Designing a minibinder against biotin carboxyl carrier protein

The site on this target, the bacterial biotin carboxyl carrier protein of acetyl-CoA carboxylase, poses a mixed chemical problem. A binder must satisfy the backbone hydrogen bonds of a strand edge, cover hydrophobic side chains and accommodate many nearby glutamates. All structures and effects on binding described here come from computational prediction, not from experiments.

Target sequence: MDLKQIKQIIDLMKRSELSEFEFEEEGFKIKIKRGSAGLPVITSIPHSAHPFPSALPDASQSASKSTAAAAQPAPAGGDEAGFTYVKSPMVGTFYRSPSPENPPFVENGAKVEDKTVVCIIEAMKIMNEIQAETKGTVVEVLVENGQPVEYGQRLFKLKVN

Starting binder sequence: GPSKIRIIFRLKFRGKDYEFVADFPKDNGFTREQRSQFISQFLFFIERGDFEGFQRYVERIQQ

The first strand of the 63-residue binder pairs with target residues Ser19 to Glu24. Its first helix lies between the target's N-terminal helix and the region around target Met90, while its second helix reaches target Ile126. Each variant is made from, and compared with, the parent, meaning the best design so far. Substitutions always refer to the binder.

1. What does E33R/L43I, in the first helix, do? Result: The variant ranks better and becomes the parent. Binder Glu33 has no lasting contact, whereas Arg33 forms a salt bridge with target Glu150 and a hydrogen bond to the backbone of target Gly92. Binder Ile43 keeps leucine's contact with target Gln8 and adds target Ile9. Both charge pairing and extra hydrophobic packing may help, but their shares cannot be separated.

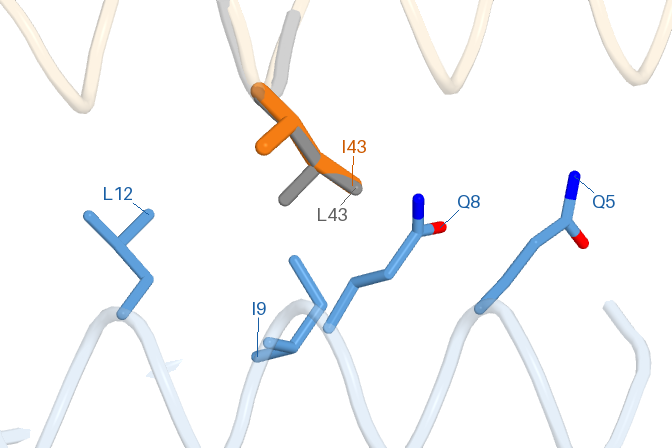
L43I beside target Gln5, Gln8, Ile9 and Leu12, with the old side chain gray, the new one orange and target residues blue. In every panel, a dashed line is a polar contact in that particular model; some don't hold up in repeat predictions, and the text doesn't count them.

2. How does Q41N, also in the first helix, fare? Result: Predicted affinity decreases. Binder Gln41 rests against target Met90 and hydrogen-bonds to target Asn128. Asparagine keeps the packing but loses the bond, probably because its amide sits on a chain one carbon shorter.

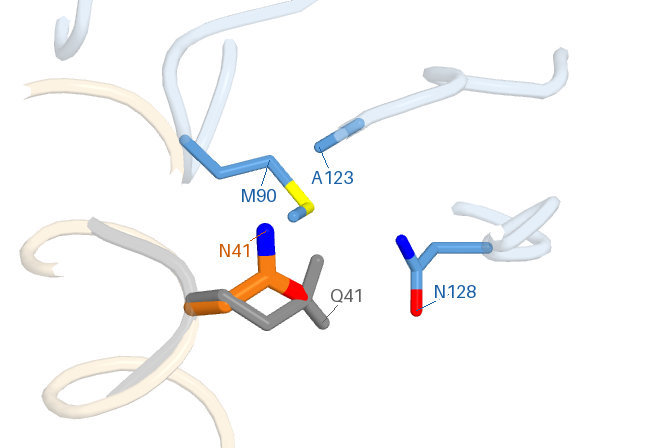
Q41N with target Met90, Ala123 and Asn128.

3. What follows from L11Y in the first strand? Result: The variant scores far below the parent. Both side chains meet target Leu18, and the contact changes elsewhere do not explain the drop. A bulky ring with a polar hydroxyl may be hard to accommodate at this hydrophobic spot.

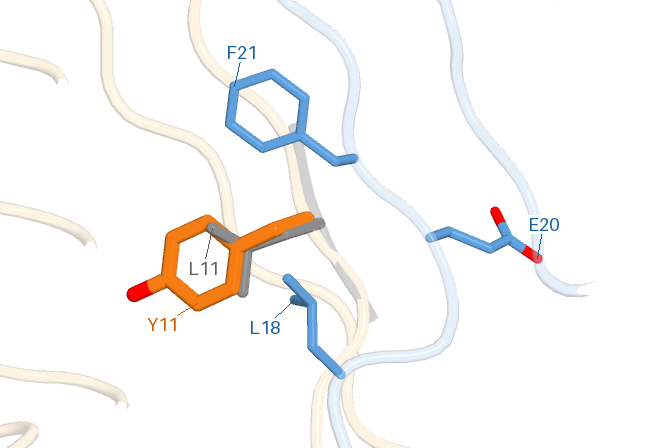
L11Y near target Leu18, Glu20 and Phe21.

4. How does R60L, in the second helix, compare? Result: It ranks about the same, and the parent is retained. Leucine lies against target Ile126 as arginine does, suggesting that this contact needs only the hydrocarbon part of the side chain.

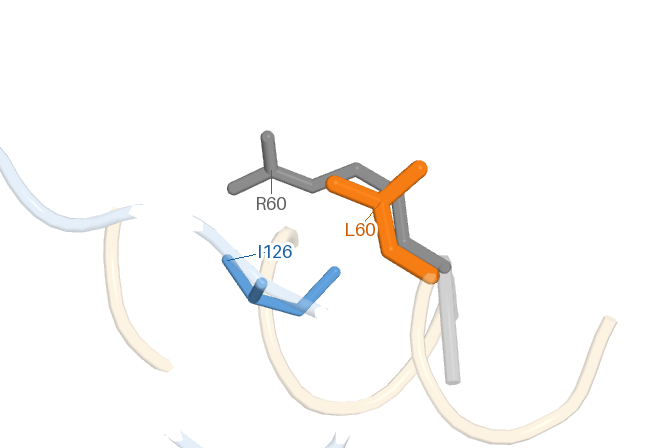
R60L next to target Ile126.

5. What is the effect of L11I? Result: Predicted affinity increases, and the substitution is carried forward. Binder Ile11 retains target Leu18 and also reaches target Phe21. Elsewhere, binder Ile43 gains target Leu12 and Tyr151, and binder Ser36 hydrogen-bonds to target Gln5. Isoleucine's beta branch suits strands and plausibly improves the fit without adding volume.

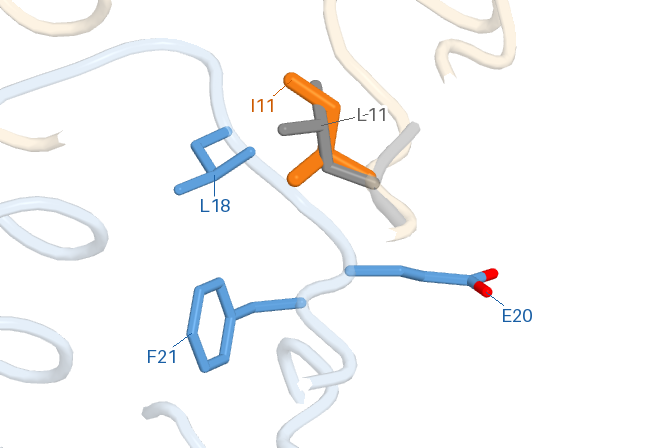
L11I near target Leu18, Glu20 and Phe21.

6. What happens with F13L/R33V, in the first strand and first helix? Result: The pair ranks worse. Binder Leu13 touches target Glu17 and Leu18, as phenylalanine does, but Val33 cannot reproduce arginine's bonds to target Gly92 and Glu150. That loss is a likely cause, although the smaller residue at binder position 13 may contribute.

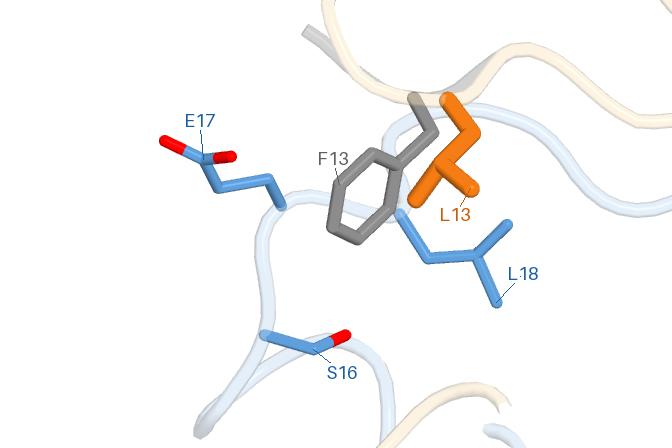
F13L alongside target Ser16, Glu17 and Leu18.

7. What does Y57F do in the second helix? Result: It is expected to reduce affinity. Without its hydroxyl, the ring still contacts target Ile126 and adds target Met124, while binder Ile39 loses target Phe23. The parent's tyrosine shows no hydrogen bond to the target, so the local contacts offer no clear explanation.

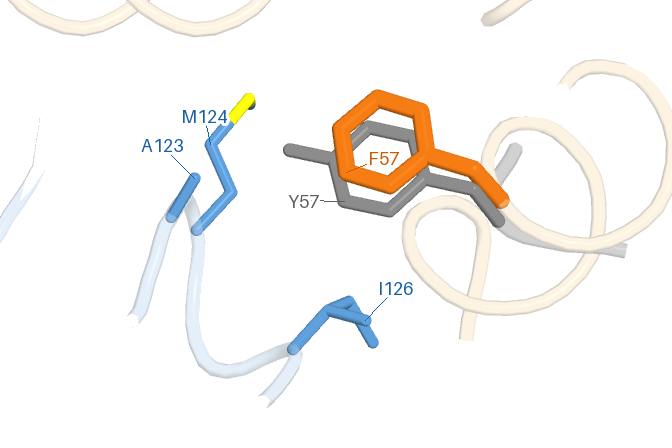
Y57F with target Ala123, Met124 and Ile126.

8. How does Q34I, in the first helix, fare? Result: The variant ranks far worse. Binder Gln34 lies against target Met124, but with isoleucine the binder cannot be placed reliably, so its contacts are unknown. Glutamine's flexible, polar-tipped chain may fit here in a way that hydrophobicity alone cannot replace.

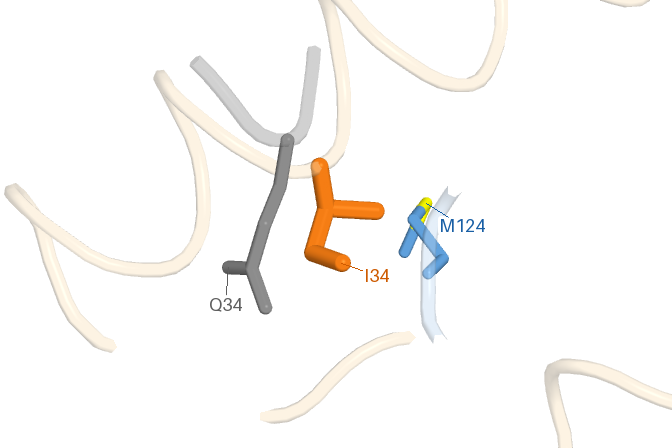
Q34I near target Met124, with the variant superimposed on the parent's pose.

9. What comes of I8H/F42L, in the first strand and first helix? Result: Predicted affinity decreases sharply. Binder His8 keeps the backbone hydrogen bond with target Glu24 but loses isoleucine's packing there. Binder Leu42 holds target Phe21 but, unlike phenylalanine, misses target Ile9. The salt bridge from binder Arg10 to target Glu24 also disappears. This variant alone cannot apportion the cost.

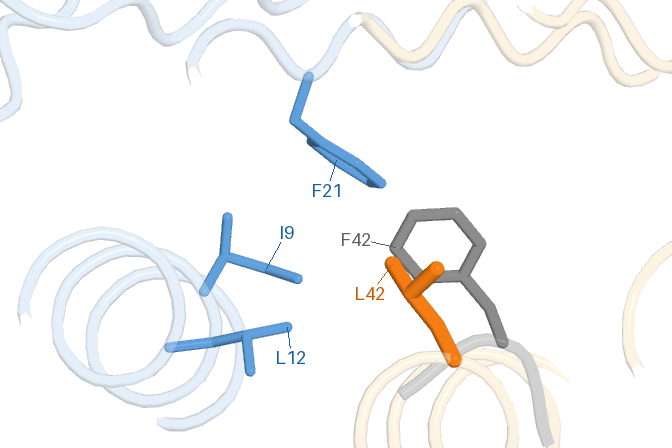
F42L among target Ile9, Leu12 and Phe21.

10. How does K12S/I61F, in the first strand and second helix, compare? Result: It scores below the parent. Binder Ser12 preserves the backbone pairing with target Ser19 and Glu20 and adds a hydrogen bond to the former. However, binder Phe61 keeps target Met124 while losing target Ile126, and binder Arg14 loses its backbone bond with target Glu17. These losses may outweigh the new bond.

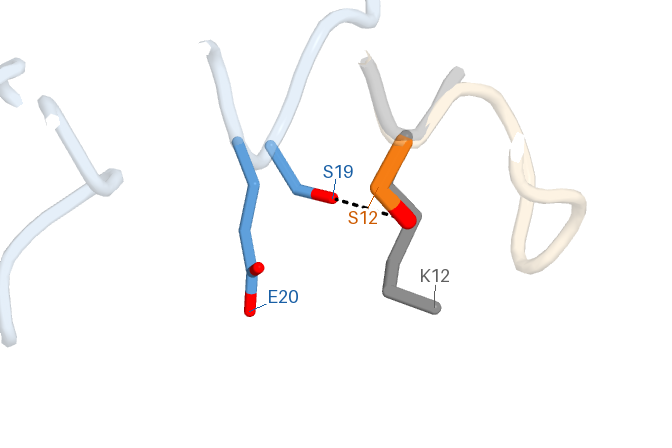
K12S opposite target Ser19 and Glu20.

11. What is the effect of I7Y/Q34W, in the first strand and first helix? Result: The pair is expected to reduce affinity greatly. Binder Tyr7 retains contact with target Phe23 and Glu25, but binder Trp34 has no stable partner. The binder shifts, and its Phe24 and Phe30 also leave target Met124. Tryptophan may be too large for this cluster, though its effect is not isolated.

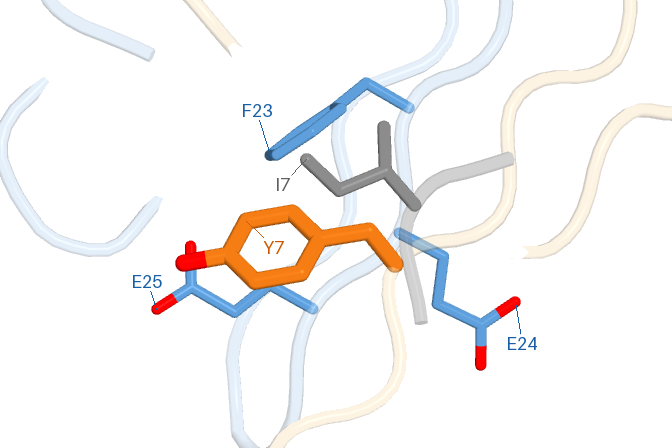
I7Y with target Phe23, Glu24 and Glu25, the parent binder superimposed on the new pose.

12. What happens with F13Y/Q41N? Result: The variant ranks far worse. Binder Tyr13 keeps phenylalanine's contacts with target Glu17 and Leu18, and binder Asn41 again lacks the bond to target Asn128. Q41N alone costs less in an earlier parent, hinting that the added hydroxyl is also unfavorable, but the contacts do not show why.

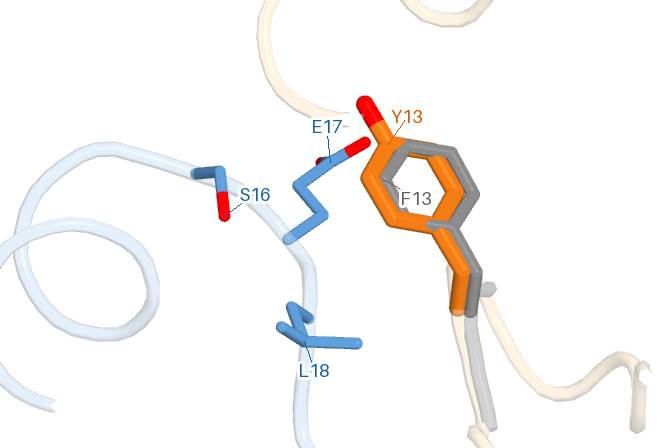
F13Y alongside target Ser16, Glu17 and Leu18.

13. What does I8D/S40T, in the first strand and first helix, do? Result: Predicted affinity decreases steeply. Binder Asp8 keeps the backbone bond to target Glu24 but replaces packing with a close approach of negative charges. Binder Thr40 gives up serine's hydrogen bond to the backbone of target Val91 and bonds to target Asn128 instead. The binder moves, losing the contacts of its Phe24 and Phe30 with target Met124. Repulsion, the extra methyl group or both could be responsible.

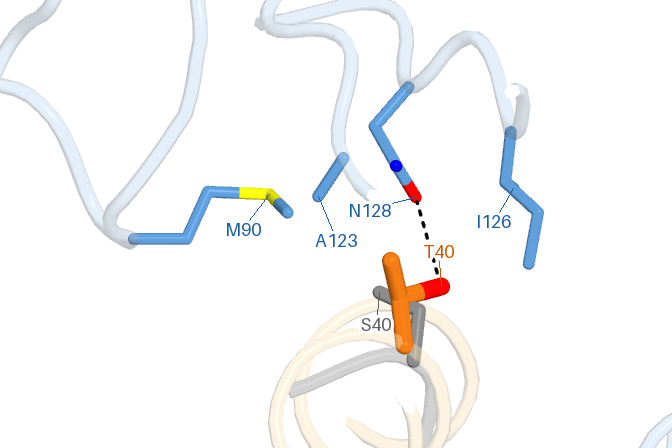
S40T with target Met90, Ala123, Ile126 and Asn128, the parent binder superimposed on the new pose.

14. How does Q34M fare? Result: It scores far below the parent. Where binder Gln34 contacts target Met124, the methionine variant yields no trustworthy binding arrangement. Methionine is unbranched and close to glutamine in size, which suggests that the polar amide matters, although no hydrogen bond to the target accounts for this.

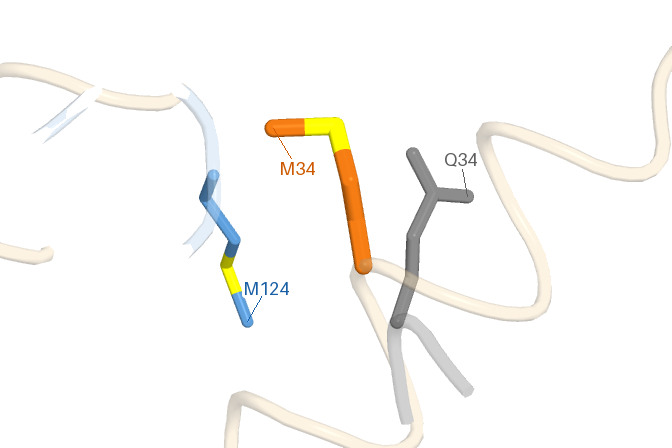
Q34M near target Met124.

15. What follows from Q34S/Y57M? Result: The variant ranks worse. Binder Ser34 only grazes target Met124, and binder Met57 scarcely reaches target Ile126, where the parent's residues both pack. Binder Phe30 also loses target Met124. Thinner coverage of this hydrophobic patch is a plausible cause, to which either substitution may contribute.

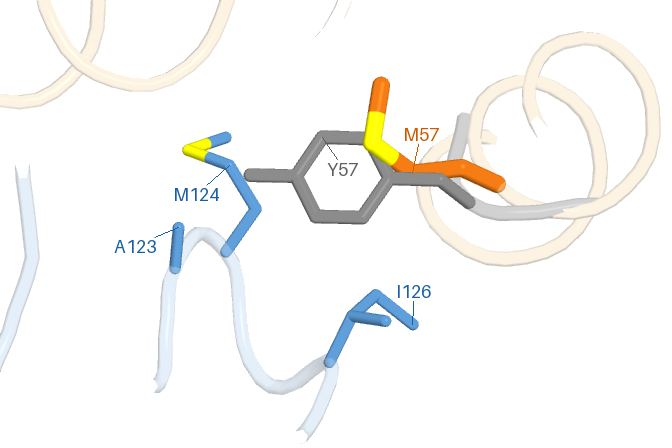
Y57M with target Ala123, Met124 and Ile126.

16. What does F42L do on its own? Result: It is expected to reduce affinity strongly. Binder Leu42 again keeps target Phe21 and loses target Ile9. Binder Ser36 and Ile39 also lose their packing with target Val91 and Phe23, respectively. The larger ring appears necessary to span the target's helix and strand, and its removal could suffice to explain variant 9.

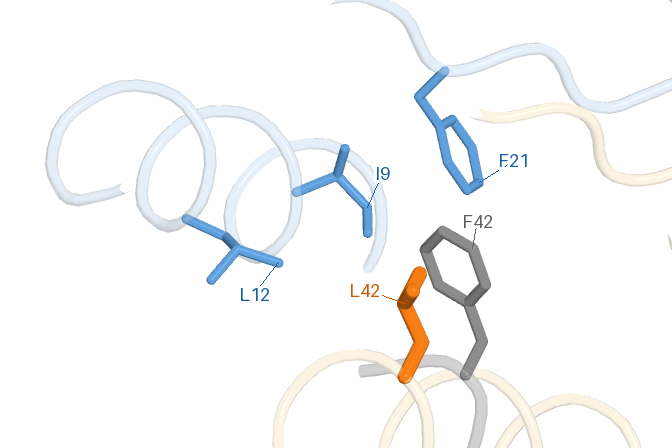
F42L beside target Ile9, Leu12 and Phe21.

17. How does F38L/F44Y, in the first helix, compare? Result: It scores above the parent and replaces it. Binder residue 38 remains in marginal contact with target Met124, and Tyr44 covers target Pro89 and Met90 as phenylalanine does. Binder Tyr57 gains a hydrogen bond to the backbone of target Ala123, while binder Gln41 loses its bond to target Asn128. The benefit may be indirect, since the substituted residues keep the same partners, and neither can take sole credit.

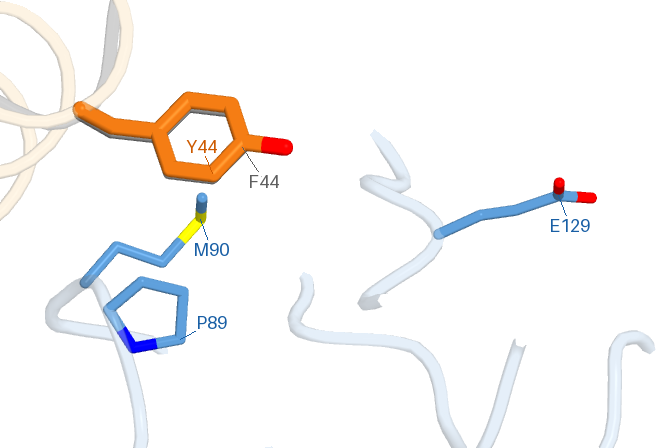
F44Y with target Pro89, Met90 and Glu129.

18. What is the effect of I8V/R33K? Result: Predicted affinity decreases. Binder Val8 maintains the backbone bond with target Glu24 but no longer packs against it. Binder Lys33, though still positive, loses both target Gly92 and Glu150. Isoleucine's extra carbon and arginine's longer reach and branched hydrogen-bonding group may each matter.

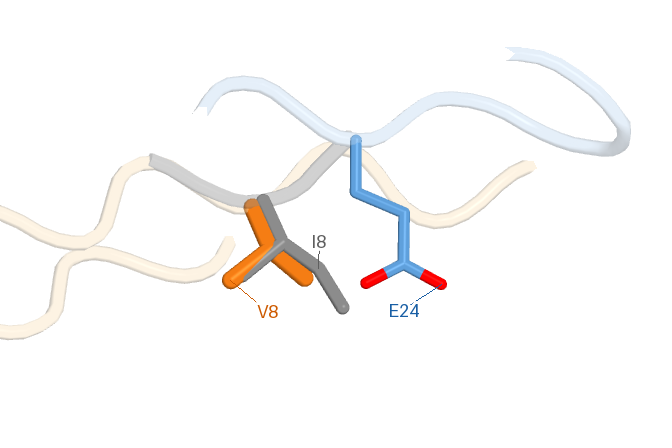
I8V opposite target Glu24.

The best design overall is variant 17, which carries L11I/E33R/F38L/L43I/F44Y. It ranks far better than the starting binder, and its interface is predicted with confidence.

Final binder sequence: GPSKIRIIFRIKFRGKDYEFVADFPKDNGFTRRQRSQLISQFIYFIERGDFEGFQRYVERIQQ

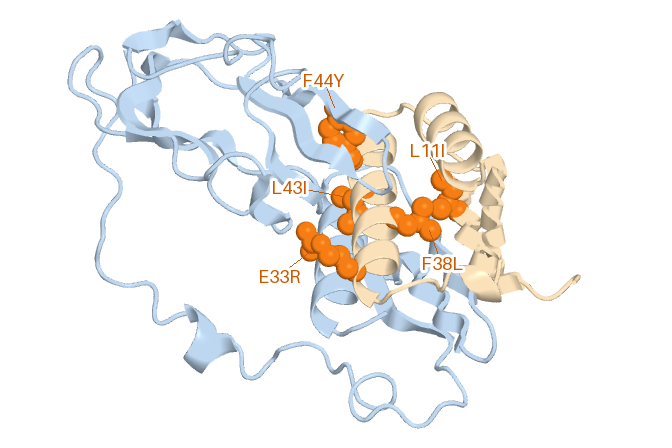
The final complex, with the target pale blue, the binder pale orange and side chains that differ from the start as orange spheres.

The predictions favor a binder strand that pairs with the target's strand edge and covers the neighboring side chains. Binder Ile8 packs against target Glu24, while binder Ile7, Phe9, Ile11 and Phe13 together cover target Leu18, Phe21 and Phe23. At binder position 11, isoleucine is preferred to leucine, and tyrosine is strongly disfavored. Binder Arg10 and Arg14 complement the target's glutamates.

In the binder's first helix, the predictions favor a large aromatic residue, phenylalanine, at 42 and glutamine at 34 and 41. The best design also has Arg33 for target Glu150 and Gly92, a small Ser40 for the backbone of target Val91, and Leu38, Ile43 and Tyr44, though these are tested only in paired substitutions. The second helix covers target Met124 and Ile126 with binder Tyr57 and Ile61, while its position 60 accepts arginine or leucine.

The changes to avoid, on predicted affinity, are hydrophobic replacements for binder Gln34, leucine at 42, a shorter amide at 41 and loss of the hydroxyl at 57. Paired substitutions also argue, less directly, against an acid facing target Glu24 and against replacing binder Arg33.